# Editing a nanobody against a Flavobacteriaceae outer membrane beta-barrel protein

Target, an outer membrane protein beta-barrel domain-containing protein: MKIFTIILFFTSLSYSQITKNNWLVGGSGNFKTTKTEKLSDGTKPYDDRTIFSFSPNVGYFFYDKLAGGISLSYTYDNIYNQKYQYFGVGPFVRYYFLKTDKQINLFFQGNYYYYQGGGKTQDGNDTGKFHNNGYGFKAGTSVFLNSSVAIELTLDYISNKLNSEFKENTIMAGIGFQIHLEK

Starting nanobody: QVQLVESGGGSVQAGGSLRLSCAASGSTFPIIAAAWFRQAPGKGREGVAVIAGRPYVTDAVKGRFTISQDNAKNTLYLQMNSLKPEDTAMYYCAAIGLFQSGRGGFDPSDYHYWGQGTQVTVSS

The two are predicted to dock like this:
Amino acid sequence: MKIFTIILFFTSLSYSQITKNNWLVGGSGNFKTTKTEKLSDGTKPYDDRTIFSFSPNVGYFFYDKLAGGISLSYTYDNIYNQKYQYFGVGPFVRYYFLKTDKQINLFFQGNYYYYQGGGKTQDGNDTGKFHNNGYGFKAGTSVFLNSSVAIELTLDYISNKLNSEFKENTIMAGIGFQIHLEK
Amino acid sequence: QVQLVESGGGSVQAGGSLRLSCAASGSTFPIIAAAWFRQAPGKGREGVAVIAGRPYVTDAVKGRFTISQDNAKNTLYLQMNSLKPEDTAMYYCAAIGLFQSGRGGFDPSDYHYWGQGTQVTVSS
């Protein structure tokens, strides 16, 4: 039967999206809210802190399961009713732990970021420009929907340098997608 | 690298008014919260007023003290009216930067940057 033969050919496709020479093009987002302090009289002077990030990326598999590339980032941070935006760029390295033929895989990623940003006070006045740097780690699971597209769920750790003595560390949950381009 | 410099302290009779100023300079990232603290002789440092988007004062000074800031956020003010002898203290300006973990309340341990203080003395 010709129809059954065609169906069998489609079911024989293998998962090889993380092999050497493939490309990784996608993006991820994370969202976090943090409760702000209540005063001793029970009043809550400020809204909860909200952080939203979106990070597109392009990577290349130099070896099976090992990719490196560049990511951009945009971060919105609403703290004490003041709004800040940061734009970042930096390299990343990603490694997948399971075999190349798995539909569900685990990965770990390291990032370095250089950020520039600015903000506005509650009254709409500019806070001026600033720059910073940081690094991050991402642990996640990739769920391959087909030979090209994966969805990811992650836990993201970000460490931003404040000055020589102080750093800010943040943990956020993330979701993303990756388009794997085979060569 | 952030420097906070207080001014406007002095001596005044009970019922009088003073206006404290705090000038900030040298920050490489935004100051997101600022506050006035005070320390009377033999006492711990206590919060008086905080501004982080919106101003708040403690119950001890509610209705008498007002915290405000310049539109450019380079100068913090504390307007002190109806002063009492119990308001006598060294007054300190404090601040939190954007990438610091402080919560912008009345806990001194949340504030990273501090001024050297200005003395306020209220005579009966």

The site spanned target strands bearing I79, Q82, Y84, Y86, F130, N132 and L162, and loops bearing E37, L39, P45, Y46 and Y80. The nanobody's CDR1 lay against the Y80 and Y84 region, CDR2 met P45 and Y46, and CDR3 reached from E37 across to F166. Numbering is sequential along each chain, with no antibody scheme, and all edits were to the nanobody. Every structure and outcome here was computed, and none has been tested experimentally.

1. With I31P, the modelled interface deteriorated sharply. The CDR1 isoleucine had only grazed target Q82 and Y84, yet the variant could not be placed reliably. Proline restricts the backbone and removes its NH, so the cost may have been in loop shape.

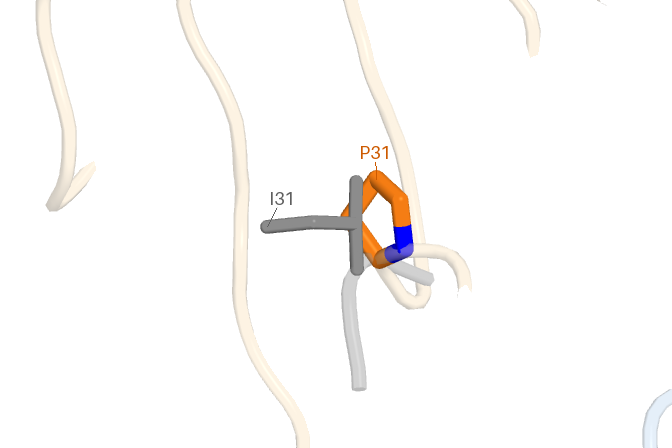
I31P, with no target residue near enough to draw; close-ups show the old side chain gray, the new one orange and target residues blue. Only one of the repeated predictions is pictured each time, with dashes for its possible hydrogen bonds; the discussion ignores those that don't recur across predictions.

2. P30L, G53H and G102F together were disfavored by the calculation. P30 had rested on target Y84, T127 and F130, G53 had brushed target Y80, Q82 and Q122, and the G102 backbone had hydrogen-bonded to target Y80. All three edits added bulk, but no dependable pose emerged to show which mattered.

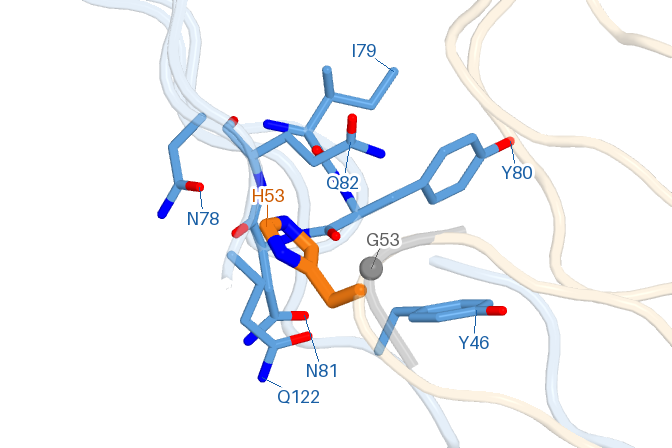
G53H laid onto the earlier pose, near target Y46, Y80, Q82 and Q122.

3. The modelled interface deteriorated with I51P, L98Q and Y113L, and the placement became uncertain. I51 and Y113 had been marginal to the interface, whereas L98 in CDR3 had nestled against target Y84, Y86 and F130. A polar amide plausibly suited those rings less well, though that edit was not isolated.

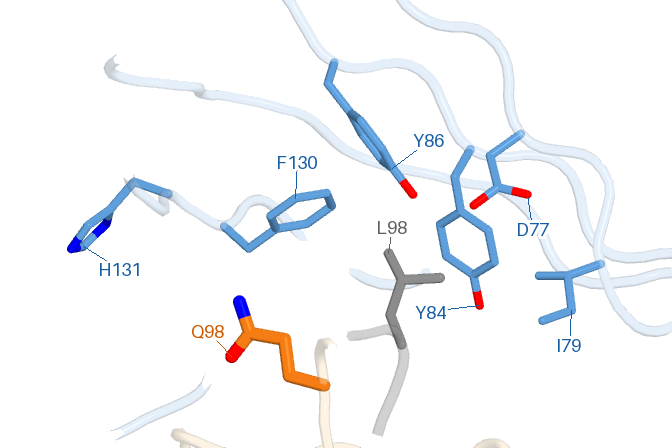
L98Q laid onto the earlier pose, near target Y84, Y86 and F130.

4. The calculation disfavored A52V. The CDR2 alanine had sat against target Y46 and Y80, its backbone hydrogen-bonded to Y46. Valine gave no trustworthy pose, suggesting that a branched side chain disturbed this close approach.

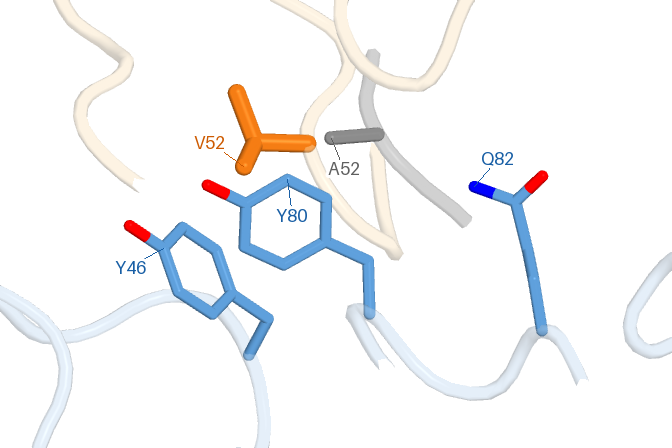
A52V beside target Y46, Y80 and Q82.

5. A52G, Y56D and F99Y were strongly disfavored, leaving the pose unresolved. Glycine removed the methyl facing target Y46 and Y80, and aspartate replaced a ring that had covered target L39 and P45. Tyrosine added a hydroxyl where F99 had met target Y86, F130, N132, N160 and L162. Any of these could have contributed.

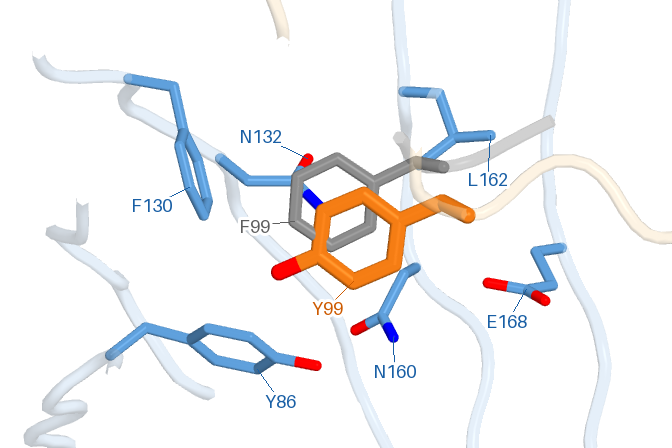
F99Y among target Y86, F130, N132, N160 and L162.

6. Combining F29W, I32F and A52L made the modelled interface much worse. F29 had leaned on target L162, I32 on target I79, Y80 and Y84, and A52 on target Y46 and Y80. Enlarging all three may have crowded the site, but there was no reliable model to inspect.

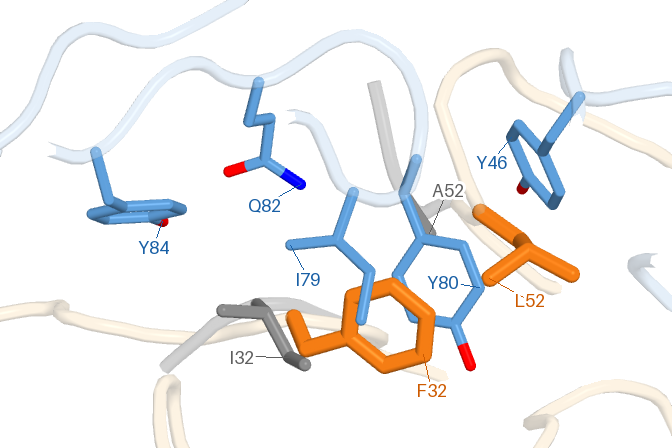
I32F and A52L laid onto the earlier pose, near target Y46, I79, Y80 and Y84.

7. F29Y left the modelled interface about as good as before. The CDR1 ring traded contact with target L162 for contact with target N132, apparently an even exchange. The starting design remained the running best.

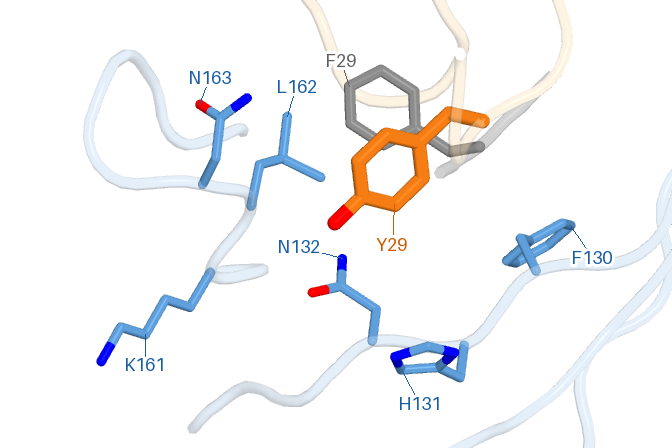
F29Y near target F130, N132 and L162.

8. I31T was disfavored by the calculation. Threonine, like proline, yielded no convincing placement, although I31 had scarcely reached target Q82 and Y84. The contacts did not explain this; perhaps the isoleucine helped hold CDR1 in shape.

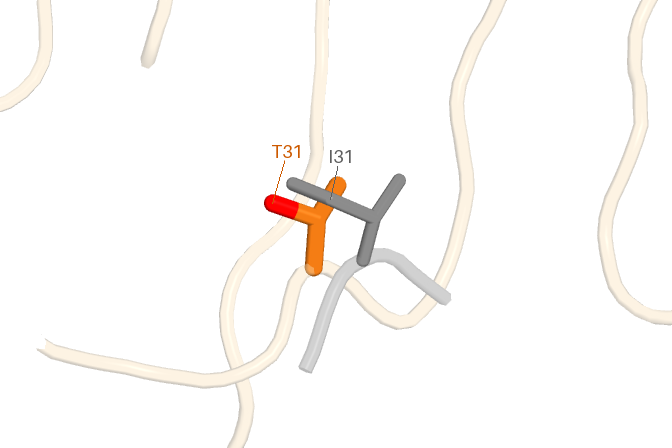
I31T, with no target residue close enough to be drawn.

9. With I32V, the modelled interface improved greatly. Valine kept the contacts with target I79, Y80 and Y84 and the backbone hydrogen bond to target Q82. In CDR3, the S101 backbone gained a hydrogen bond to target E168, while R103 exchanged its backbone bond to target Y80 for one to the backbone of target E37. Shedding one carbon may have let the nanobody seat better. This candidate became the running best.

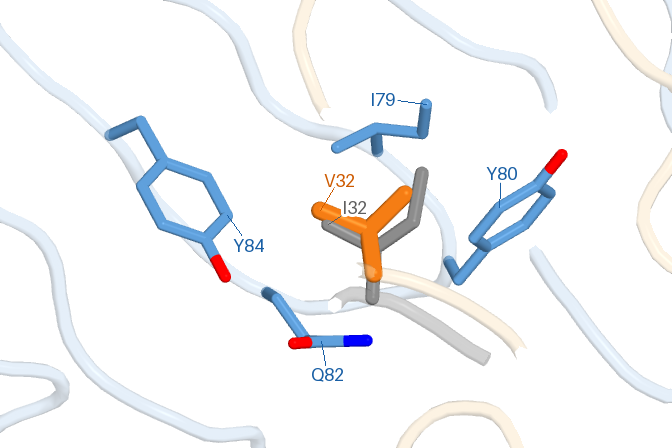
I32V against target I79, Y80, Q82 and Y84.

10. F29L, G97T and H112L together were favored by the calculation. Position 29 kept target L162 and swapped target F130 for N132. H112 had only skimmed target E168, whereas leucine settled against target F166, a reasonable hydrophobic pairing. Position 97 had no steady target contact before or after. New hydrogen bonds joined the F106 backbone to target E37 and Y113 to target N163, while backbone bonds from L98 to target R49 and G102 to target Y80 disappeared. No edit could be credited separately, and all three joined I32V in the running best.

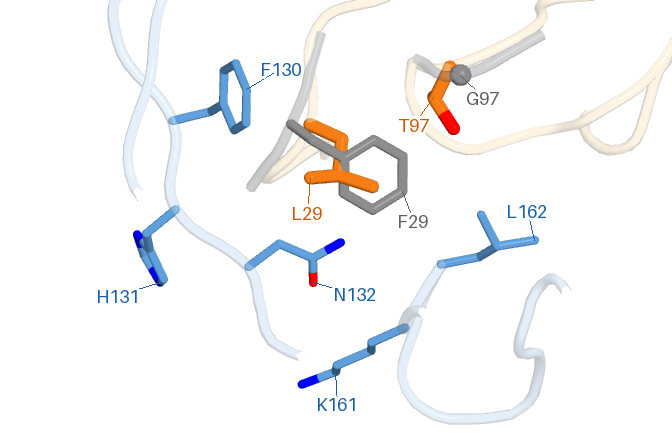
F29L and G97T, with target F130, N132 and L162.

11. The modelled interface deteriorated badly with P30R, Y56R and F99Y, and no credible pose remained. Arginines replaced P30, which had lain on target Y84 and F130, and Y56, which had lain on target P45 and Y46. Charge may have suited these ring-lined surfaces poorly. F99Y, in the patch around target Y86 and F130, again accompanied a large loss without being isolated.

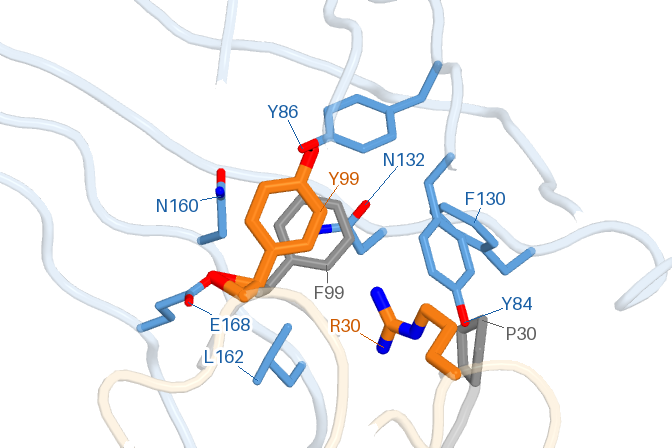
F99Y and P30R near target Y84, Y86, F130 and N132.

12. P30L alone was strongly disfavored. Leucine retained target F130 but lost target Y84, and the pose shifted. L29 moved from target N132 and L162 to T127, and A52 lost its backbone bond to target Y46. New contacts from L98 and F99 evidently did not compensate. Proline's compact, rigid ring probably helped position CDR1.

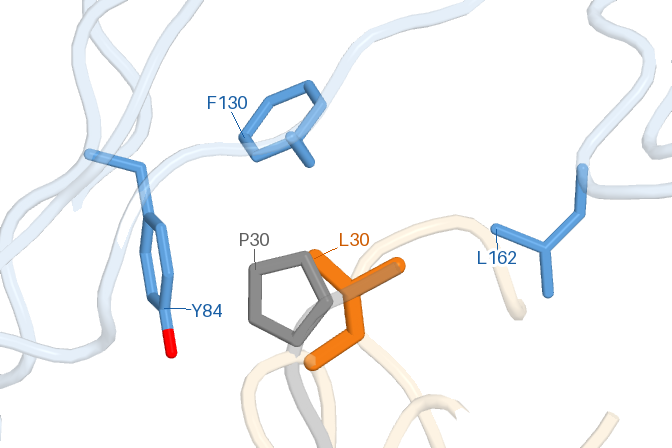
P30L with target Y84, F130 and L162.

13. The calculation disfavored P30V, R103L and F106Y. Valine preserved proline's contacts with target Y84 and F130, and L103 spread beyond target T36 to T34, R49, I79 and Y80. Y106, however, lost the phenylalanine's contact with target L39 and its backbone bond to target E37, and Y113 lost its bond to target N163. Those losses may have outweighed the broader hydrophobic contact.

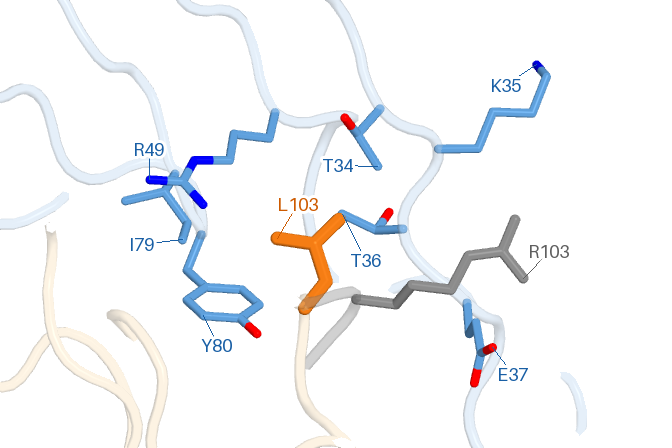
R103L among target T34, T36, R49, I79 and Y80.

14. A52L, G53I and L98F brought a steep deterioration of the modelled interface. They added bulk to the CDR2 stretch beside target Y46, Y80 and Q82, and to the leucine against target Y84 and F130. Crowding was a possible cause, but the pose was too uncertain to tell.

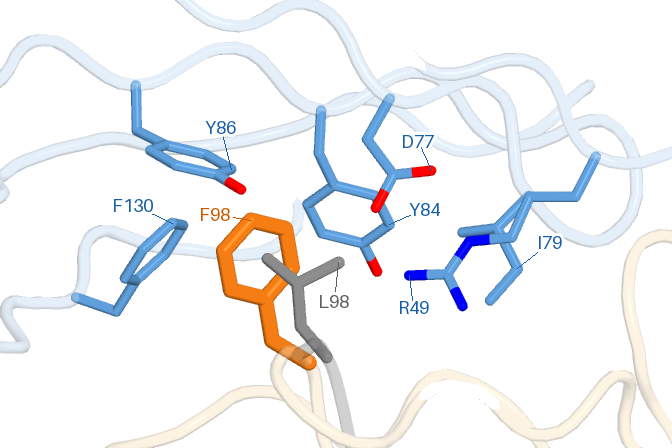
L98F laid onto the earlier pose, near target I79, Y84, Y86 and F130.

15. A52F, R54Q and F106K were heavily disfavored. F52 still contacted target Y46 and Y80, so a large residue could be accommodated, but it lost the backbone bond to Y46. Q54 lacked the arginine's hydrogen bonds to target P45 and Y46. K106 gave up target L39 and only brushed target E37, forming no salt bridge despite their opposite charges. Loosening the hold on these target loops probably contributed.

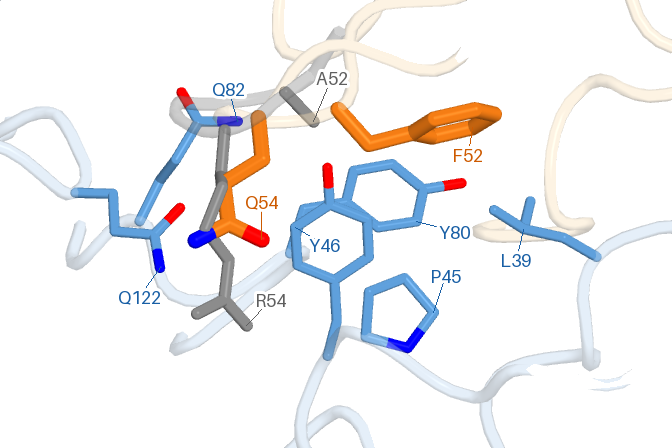
A52F and R54Q near target P45, Y46, Y80 and Q122.

16. With V32L, A52F and L98S, the modelled interface deteriorated severely and the placement was unreliable. The first two enlarged side chains adjoining target Y80, while serine removed most of the hydrocarbon that had met target Y84 and F130. Their effects could not be separated.

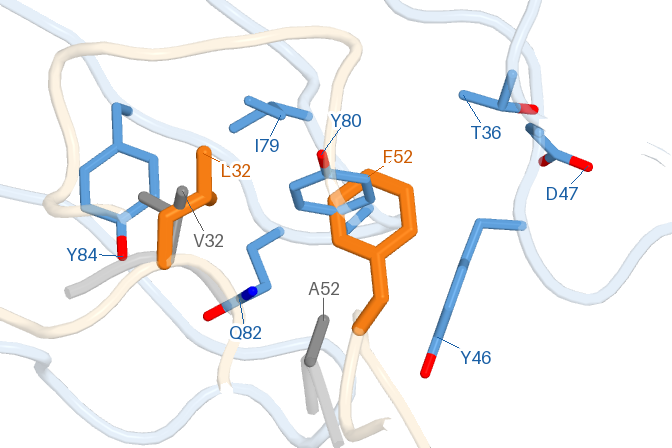
A52F and V32L laid onto the earlier pose, near target Y46, I79, Y80 and Y84.

17. V32L, G53S and G102N were disfavored. L32 kept valine's partners, and N102, like the glycine, had little contact. S53 gained contacts with target Y46, D47 and Y80 and hydrogen bonds to target P45, D47 and Q122. However, A52 and R54 lost their backbone bonds to target Y46, and S101 lost its backbone bond to target E168. The new network seemed to displace a more useful one.

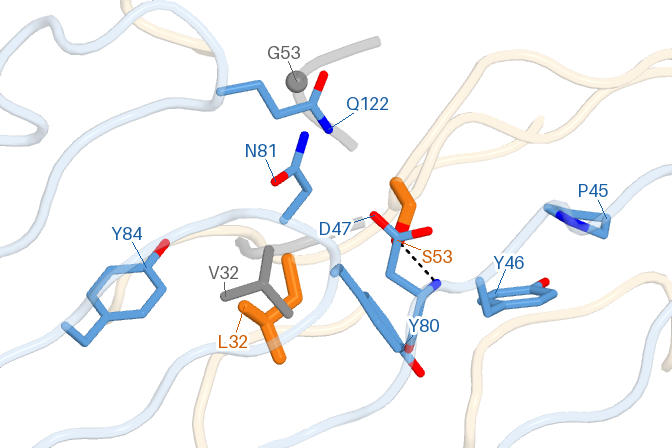
V32L and G53S near target P45, Y46, D47, Y80 and Q122.

18. The modelled interface deteriorated with L29A, V50L and Q100K. Alanine hardly reached target N132 and L162, which leucine had covered, while L50 kept valine's contact with target Y46. K100 stayed on target L162 but lost the backbone bond to target R49, which L98 now bonded instead. F99 also lost target Y115. Thinner packing around positions 29 and 99 was a plausible cost.

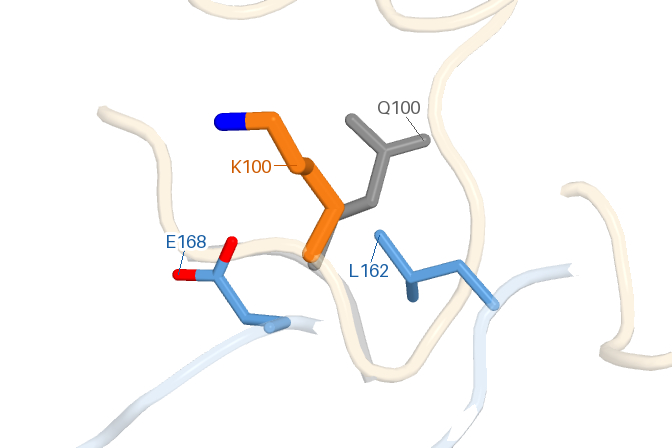
Q100K near target L162 and E168.

The best design was candidate 10, carrying F29L, I32V, G97T and H112L. The calculation favored it greatly over the start, though its predicted interface was only moderately confident.

Final nanobody: QVQLVESGGGSVQAGGSLRLSCAASGSTLPIVAAAWFRQAPGKGREGVAVIAGRPYVTDAVKGRFTISQDNAKNTLYLQMNSLKPEDTAMYYCAAITLFQSGRGGFDPSDYLYWGQGTQVTVSS

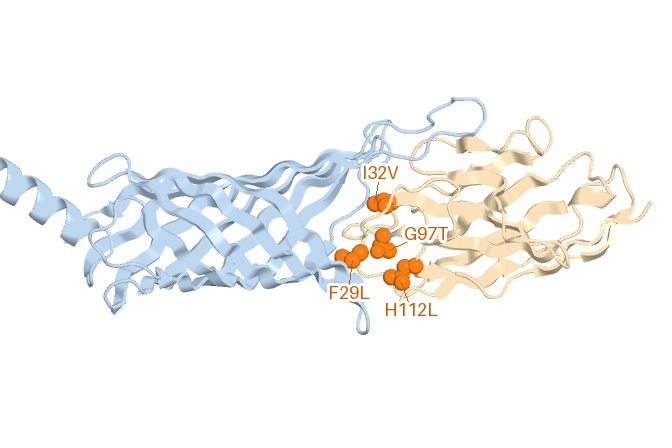
The final complex, with the target pale blue, the nanobody pale orange and side chains differing from the start as orange spheres.

Against this target, the predictions favored modestly sized hydrophobic residues fitted to its aromatic surface. Single edits gave the clearest evidence: valine at 32 against target I79, Y80 and Y84, proline at 30 against target Y84 and F130, alanine at 52 beside target Y46 and Y80, and isoleucine at 31 despite its slight contact. Position 29 accepted phenylalanine or tyrosine, and held leucine in the best design.

Evidence elsewhere came from combined edits. The favored arrangement put L98 and F99 on the patch around target F130, F106 on target L39 and L112 on target F166. It kept glycine at 53 and 102, with R54 and Y56 along target P45 and Y46. The predictions argued for preserving backbone hydrogen bonds to target E37, Y46, Q82 and E168, and against extra bulk at 30, 32 and 52 or polar replacements for the hydrophobic anchors. Added contacts did not help in candidates that also lost established ones.